The starting design was a 125-residue nanobody modelled against the strands and neighbouring loops of its target, an RRM domain-containing protein from Euteleostomi. Nothing here was measured: the structures and the outcomes were all computed predictions.

Target sequence: MNKLYIGNLSENAAPSDLESIFKDAKIPVSGPFLVKTGYAFVDCPDESWALKAIEALSGGPQPGRPSASALRRLP

Starting nanobody: QVQLVESGGGSVQAGGSLRLSCVASGDTDRILLMGWFRQAPGKEREGVAALFPAIGTPYYADSVKGRFTVSLDNAKNTVYLQMNSLKPEDTALYYCAAKGPGPDFRLTSSNFDYWGQGTQVTVSA

The predicted pose of the binder on its target:
């Protein structure tokens, strides 16, 4: 449905790191984080939440924290 | 680093079909996008089709929609391009390409990091 690309992750980022970040930002997800080397995917419940995630999680680089350029909705 | 090896090119008459294969090896967990480009003589290299290996989502250039299908066999680290209803204008050198992580998903040659040697497809009238 509304899948986010999450980039700019450290190579040792874990799903639990992303779960904590989304929980703290109060952004719900509708499936597991699929974590790869340097990036991840996650489904949001709808387009509105995906856009909120991009807004809320925009910022400078931090361990396990995506930046604005790192979060995109898939086409 | 990532290594890409294409195969399956050849000659076919218009209306025919071919299936290209691209085997990826090396640091494949880092690959975000994998796909196919083509270059006809005297033309720029253009994107044909790609997919996100982690999630399987494909996308296509308008000129090949409905005729070409890109797919992945994760067990073999192999991406395929099934080309049906081939036309003479599909004649080109076809390249497998891959892109590492990043927020730019455009199917442009400057956006892709790893390239195969190419496999020739020739479609005669």
């Amino acid at each position: 449905m509304n899948k986010l690309y999450i980039g700019n992750l450290s190579e040792n980022a874990a799903p639990s790191d992303l779960e904590s970040i989304f929980k703290d930002a109060k952004i719900p997800v509708s499936g597991p984080f699929l974590v790869k080397t340097g990036y991840a995917f996650v489904d949001c419940p709808d387009e509105s939440w995906a856009l909120k995630a991009i807004e809320a999680l925009s910022g400078g680089p931090q361990p396990g924290r995506p930046s604005a350029s790192a979060l995109r909705r898939l086409p | 680093q990532v290594q890409l090896v294409e195969s399956g090119g050849g000659s076919v008459q218009a209306g025919g079909s071919l299936r290209l294969s691209c085997v990826a090896s090396g640091d494949t967990d880092r690959i975000l996008l994998m796909g196919w480009f083509r270059q006809a003589p005297g033309k720029e290299r253009e994107g044909v089709a790609a997919l996100f290996p982690a999630i399987g989502t494909p996308y296509y250039a308008d000129s090949v929609k409905g005729r070409f299908t890109v797919s992945l066999d994760n067990a073999k680290n192999t991406v395929y391009l099934q080309m049906n209803s081939l036309k003479p204008e599909d004649t080109a050198l076809y390249y497998c390409a891959a892109k590492g992580p990043g927020p730019d998903f455009r199917l442009t040659s400057s956006n892709f990091d790893y390239w195969g040697q190419g496999t020739q497809v020739t479609v005669s009238a």

Residues are numbered sequentially along each chain, not by an antibody scheme. In CDR1, D29 and R30 formed salt bridges with target K36 and E11, respectively, and L32 lay against target Y5, Y39 and F41. In CDR2, F52, A54 and I55 gathered around target F41. In CDR3, the G102 backbone hydrogen-bonded to target Y5, while P103 and F105 met target R72. Each candidate was made from and compared with the template, meaning the best design so far. All mutations were in the binder.

F105→I, in CDR3, decreased predicted affinity. The phenylalanine had rested against target Y5, R72 and L74, and isoleucine no longer reached L74. Binder Y59 picked up target P75, but binder D29 lost its bonds to target K36 and T37. The smaller side chain may have spanned this patch less well, though the CDR1 losses could also have contributed.

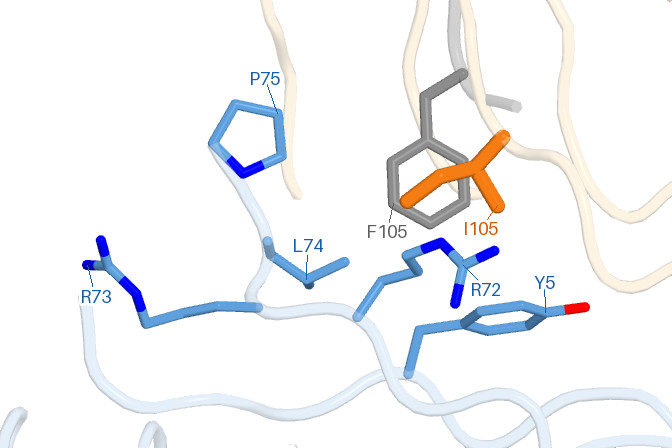
F105→I beside target Y5, R72 and L74, with the old side chain in gray, the new one in orange and target residues in blue. Dashes in these pictures mark polar contacts in a single prediction; the text counts only contacts that most of the models share.

With T57→Y + P103→E, predicted affinity increased. In CDR2, T57 had made no lasting contact, whereas tyrosine lay against target L74 and P75 and hydrogen-bonded to the P75 backbone. In CDR3, E103 stayed on target R72, traded S69 for A70 and lost the backbone hydrogen bond to R72. The tyrosine's reach to the end of the target chain was a plausible source of the gain, but neither mutation was tested alone. Both entered the template.

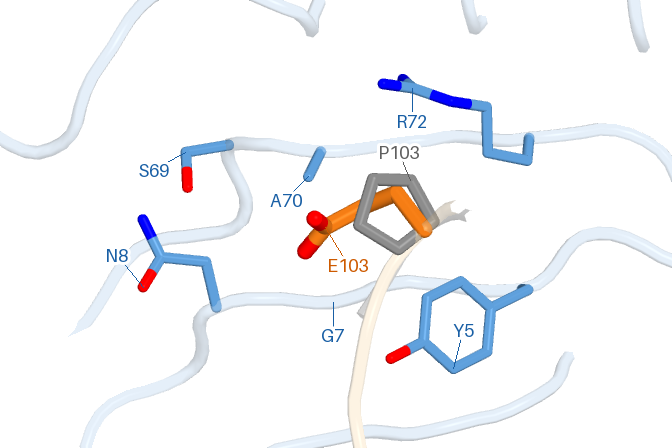
P103→E with target S69, A70 and R72.

G102→L + E103→M lowered predicted affinity. Leucine only grazed target Y5, to which the glycine backbone had been hydrogen-bonded, and the backbone of binder P101 bonded to Y5 instead. Methionine added target Y5 and L71 to the A70 and R72 contacts and made a backbone hydrogen bond to R72. The extra packing may not have made up for rearranging the loop around a bulky residue at 102.

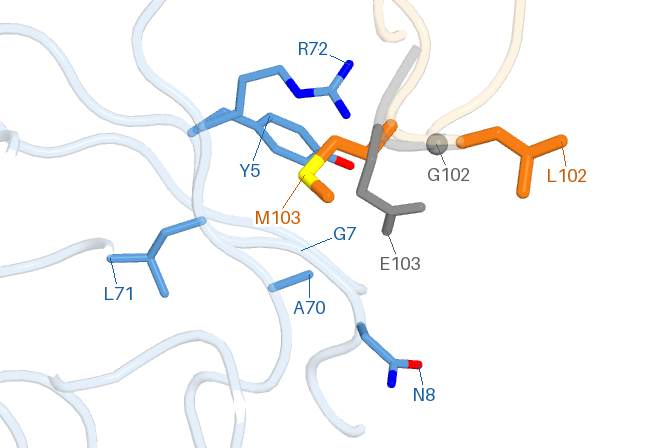
G102→L + E103→M among target Y5, A70, L71 and R72.

Predicted affinity fell with I55→W + G102→N. Tryptophan kept the isoleucine's contacts with target K3 and F41 and extended to M1 and L71, and asparagine preserved the backbone bond to target Y5. Next door, however, binder E103 came away from target A70 and R72. Either mutation could have shifted CDR3, and neither was kept.

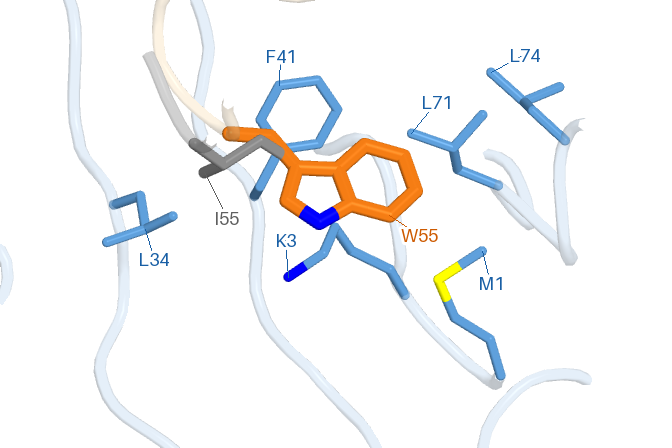
I55→W near target M1, K3, F41 and L71.

F52→W brought a large decrease in predicted affinity. The CDR2 phenylalanine had sat against target F41, L74 and P75, linking the strand surface to the end of the chain. With tryptophan, the binder could not be placed reliably, so there were no new contacts to interpret. The double ring was probably too large for that space.

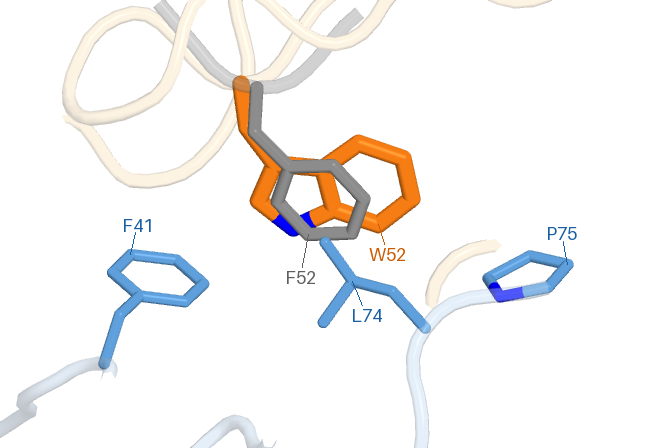
F52→W with target F41, L74 and P75.

D29→V + E103→P raised predicted affinity. By this stage D29 only brushed target Y39, and valine had no stable partner. The restored proline met target A70 and R72, as glutamate had, and binder Y57 gained target M1. These contacts explained little. Proline may have steadied CDR3, or shedding acidic side chains that were making no salt bridge may have helped. The new template differed from the start by D29→V + T57→Y.

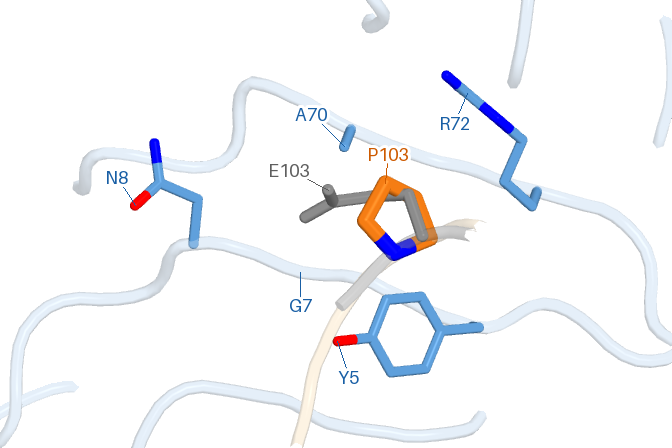
E103→P beside target Y5, A70 and R72.

After L32→P + G102→N, predicted affinity dropped steeply. In the template, L32 lay against target Y5 and Y39, and the G102 backbone bonded to Y5. The candidate had no dependable binding geometry. Asparagine at 102 had earlier been compatible with a defined complex, which cast suspicion on proline distorting CDR1, although the pair did not isolate it.

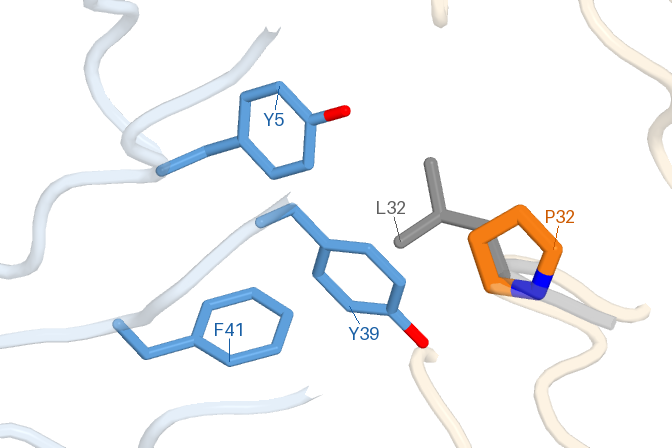
L32→P, overlaid on the template's pose, with target Y5, Y39 and F41.

The candidate G102→I + P103→W showed a large decrease in predicted affinity. Glycine and proline had fitted CDR3 against target Y5, A70 and R72, and the position of their replacements was uncertain. A branched side chain followed by a bulky ring may have been unable to follow the same backbone path.

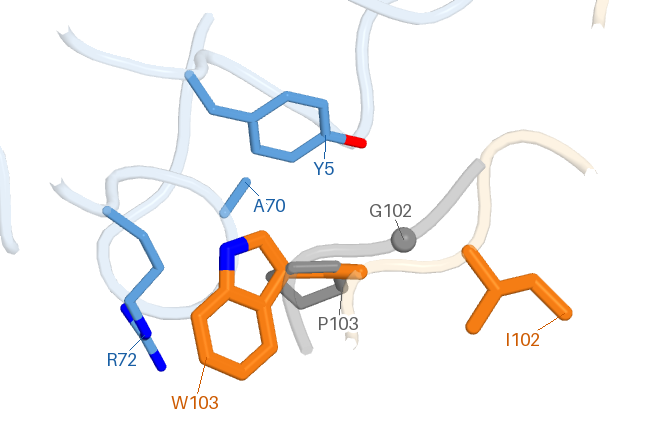
G102→I + P103→W with target Y5, A70 and R72.

F52→V reduced predicted affinity. Valine still touched target F41 but fell short of L74 and P75, and binder Y57 moved from target M1 to K3. Taken with the tryptophan result, this suggested a site with a preferred size, where phenylalanine was long enough to bridge the hydrophobic residues without crowding them.

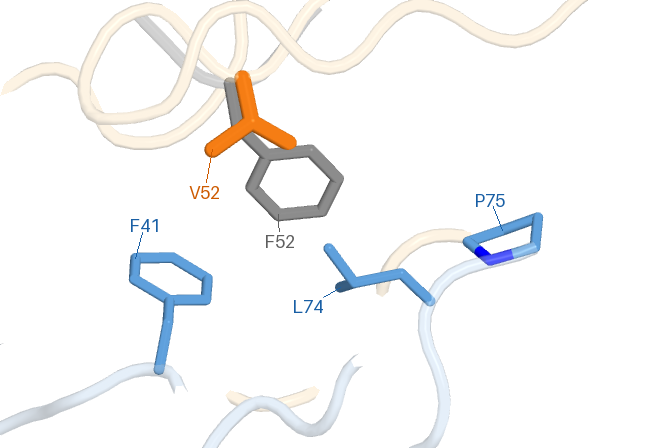
F52→V facing target F41, L74 and P75.

A54→D, in CDR2, gave an increase in predicted affinity. Alanine had made only glancing contact with target K36 and F41. Aspartate settled against both, formed a salt bridge with K36 and hydrogen-bonded to target Y39, while binder Y57 gained target K3. A short acidic side chain appeared well suited to this edge of the aromatic surface, where a lysine amine and a tyrosine hydroxyl offered polar partners. The mutation joined D29→V + T57→Y in the template.

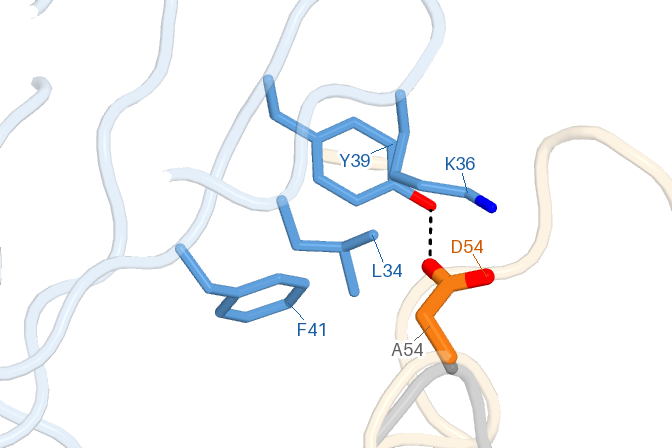
A54→D among target K36, Y39 and F41.

F52→V, now made alongside D54, decreased predicted affinity again. As before, valine held target F41 and gave up L74 and P75. The nearby salt bridge apparently did not remove the need for the ring's hydrophobic reach.

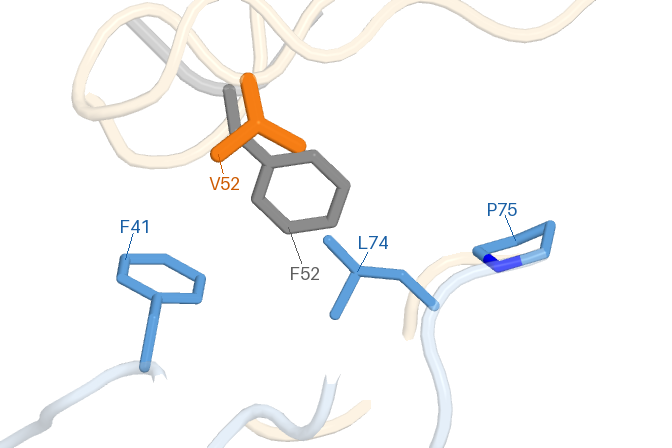
F52→V next to target F41, L74 and P75.

D54→T + F105→Q cut predicted affinity sharply. Threonine removed the charge that had paired with target K36, and glutamine replaced the ring that had lain against target Y5, R72, L74 and P75. No trustworthy arrangement of the complex emerged. With CDR2 and CDR3 altered together, the loss could not be assigned to either.

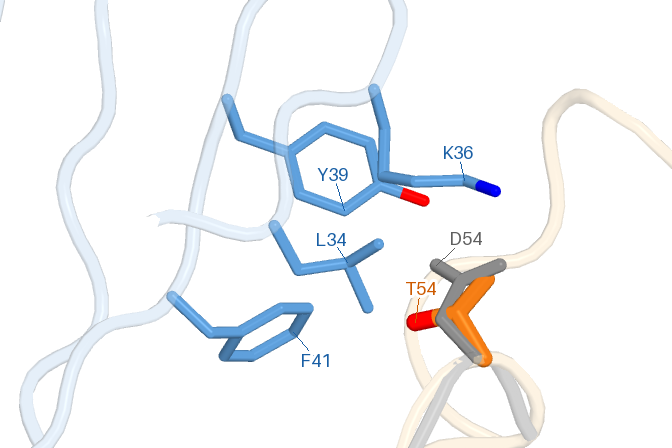
D54→T, superimposed on the template's pose, with target K36, Y39 and F41.

For F52→V + D54→Y, the decrease in predicted affinity was large. Valine again retained only target F41. Tyrosine lay against target L34, K36 and F41, but lacked the aspartate's salt bridge to K36 and hydrogen bond to Y39. Binder L32 also gained target F41. Because F52→V alone had cost less on this template, the comparison suggested that added packing at 54 was a poor substitute for the polar bonds.

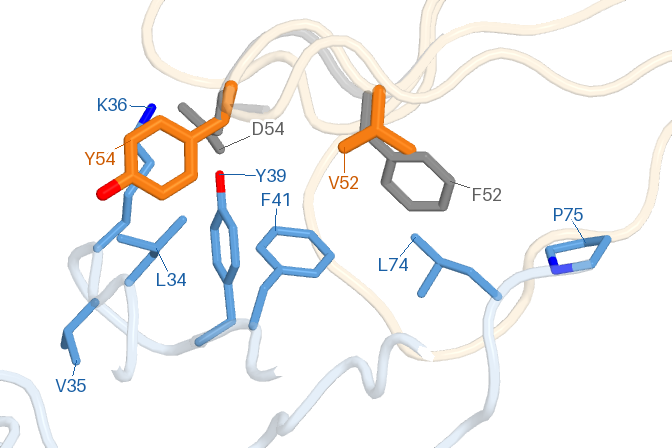
F52→V + D54→Y with target L34, K36, Y39, F41 and L74.

F52→P + F105→Y decreased predicted affinity by a wide margin. Both phenylalanines had leaned on target L74 and P75, with F52 also covering F41 and F105 covering Y5 and R72. The candidate's placement was too uncertain for its contacts to be read. Proline may have removed packing and strained the CDR2 backbone, and the added hydroxyl at 105 may have been hard to accommodate, but the two effects were not separated.

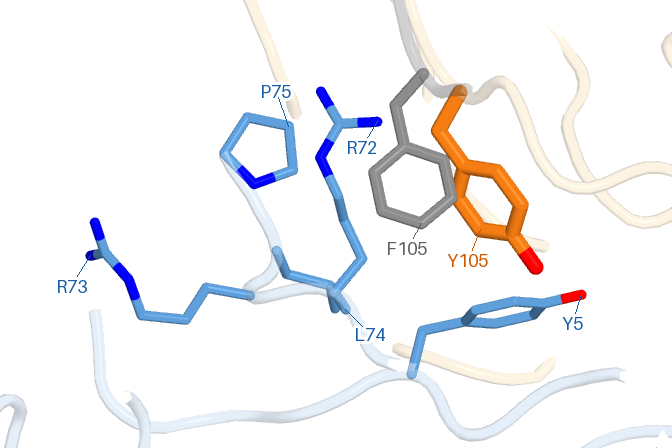
F105→Y, overlaid on the template's pose, with target Y5, R72, L74 and P75.

Y59→M, in CDR2, lowered predicted affinity. Methionine touched target P75 just as tyrosine had, but binder F52 lost P75 and binder P103 lost target A70. Aromatic rings often stack well on proline, so the tyrosine may have held the target's end in a position that also served neighbouring contacts.

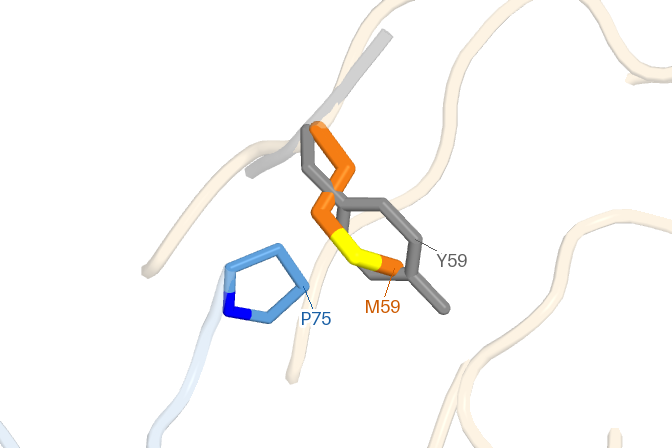
Y59→M beside target P75.

With F52→L + P103→E, predicted affinity fell steeply. Leucine reached target F41 and L74 but not P75. Glutamate kept the proline's contacts with target A70 and R72, and added a salt bridge to R72 and a hydrogen bond to target N8, while binder P101 slipped off target Y39. The new polar bonds apparently did not offset the lost packing, though how much each mutation cost was unknown.

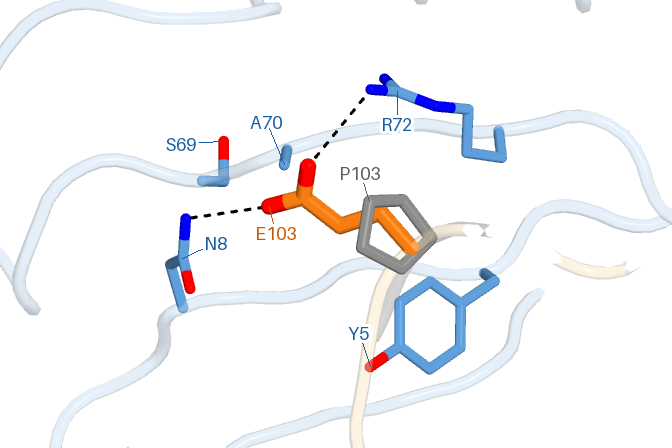
P103→E among target N8, A70 and R72.

L32→Y + P103→V led to a large decrease in predicted affinity. Leucine had nestled against target Y5 and Y39, and proline against target A70 and R72. No well-defined complex was obtained with the replacements. Tyrosine may have crowded the two target rings, or valine may have loosened the CDR3 turn.

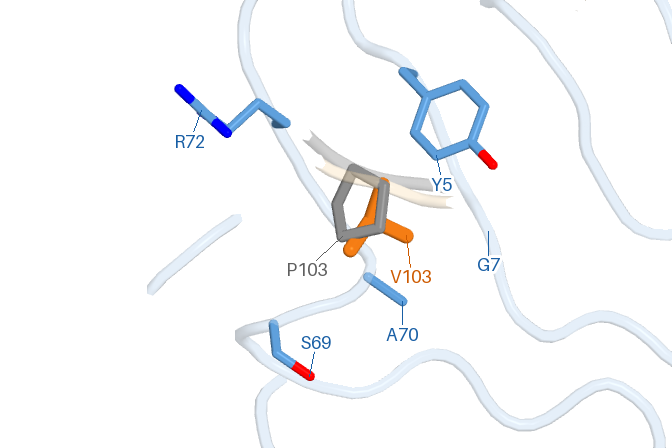
P103→V, laid over the template's pose, with target Y5, A70 and R72.

After L32→M + Y57→E, predicted affinity was lower. Methionine preserved the leucine's contacts with target Y5 and Y39. Glutamate stayed against target K3 and L74, without a salt bridge to the lysine, and lost the tyrosine's packing and hydrogen bond at target P75. Binder P103 also came off target A70. The contacts pointed to position 57 as the likelier cause, although neither mutation was tried alone.

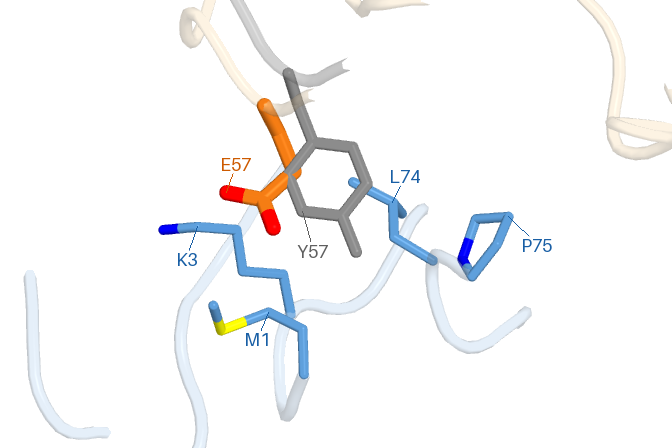
Y57→E near target K3, L74 and P75.

I31→W + F52→V reduced predicted affinity greatly. In CDR1, I31 had only skimmed target Y39, and tryptophan found no lasting partner. Valine once more touched only target F41. Elsewhere, binder L32 lost target Y39, binder D54 lost its salt bridge to target K36, and binder Y57 no longer rested on target P75. Since the loss exceeded that from F52→V alone, the tryptophan may have displaced CDR1 and unsettled the wider interface.

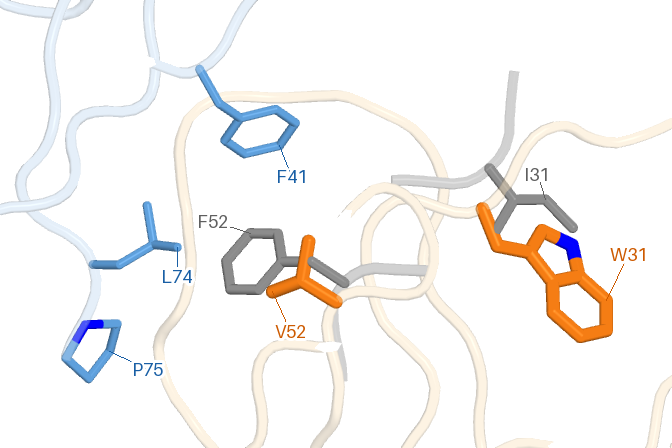
I31→W + F52→V with target F41, L74 and P75.

The best design overall was the template carrying D29→V + A54→D + T57→Y. Its predicted affinity was far higher than that of the starting design, and its interface was modelled with confidence.

Final nanobody: QVQLVESGGGSVQAGGSLRLSCVASGDTVRILLMGWFRQAPGKEREGVAALFPDIGYPYYADSVKGRFTVSLDNAKNTVYLQMNSLKPEDTALYYCAAKGPGPDFRLTSSNFDYWGQGTQVTVSA

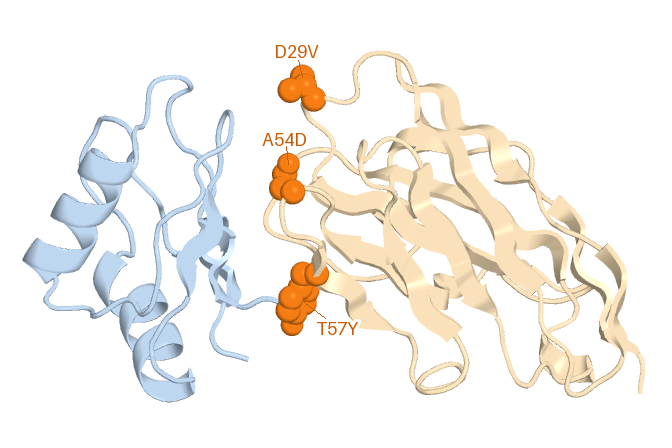
The whole final complex, with the target in pale blue, the binder in pale orange and the side chains of D29→V + A54→D + T57→Y as orange spheres.

The predictions favored a binder that covered the target's aromatic surface of Y5, Y39 and F41 while also holding L74 and P75 at the end of its chain. In CDR2, that meant phenylalanine at 52 to bridge the two patches, aspartate at 54 to bond with target K36 and Y39, isoleucine at 55 on target F41, and tyrosines at 57 and 59 against target P75. CDR1 supplied a medium-sized hydrophobic side chain at 32 and did not appear to need an acid at 29. In CDR3, the compact P101, G102 and P103 stretch followed target Y39, Y5, A70 and R72, and phenylalanine at 105 joined Y5 and R72 to L74 and P75. The predictions argued against a larger or smaller side chain at 52, losing the charge at 54, or replacing the rings at 57, 59 and 105. Candidates with a side chain at 102, proline or tyrosine at 32, or tryptophan at 31 or 55 also fared worse, though each carried a second mutation.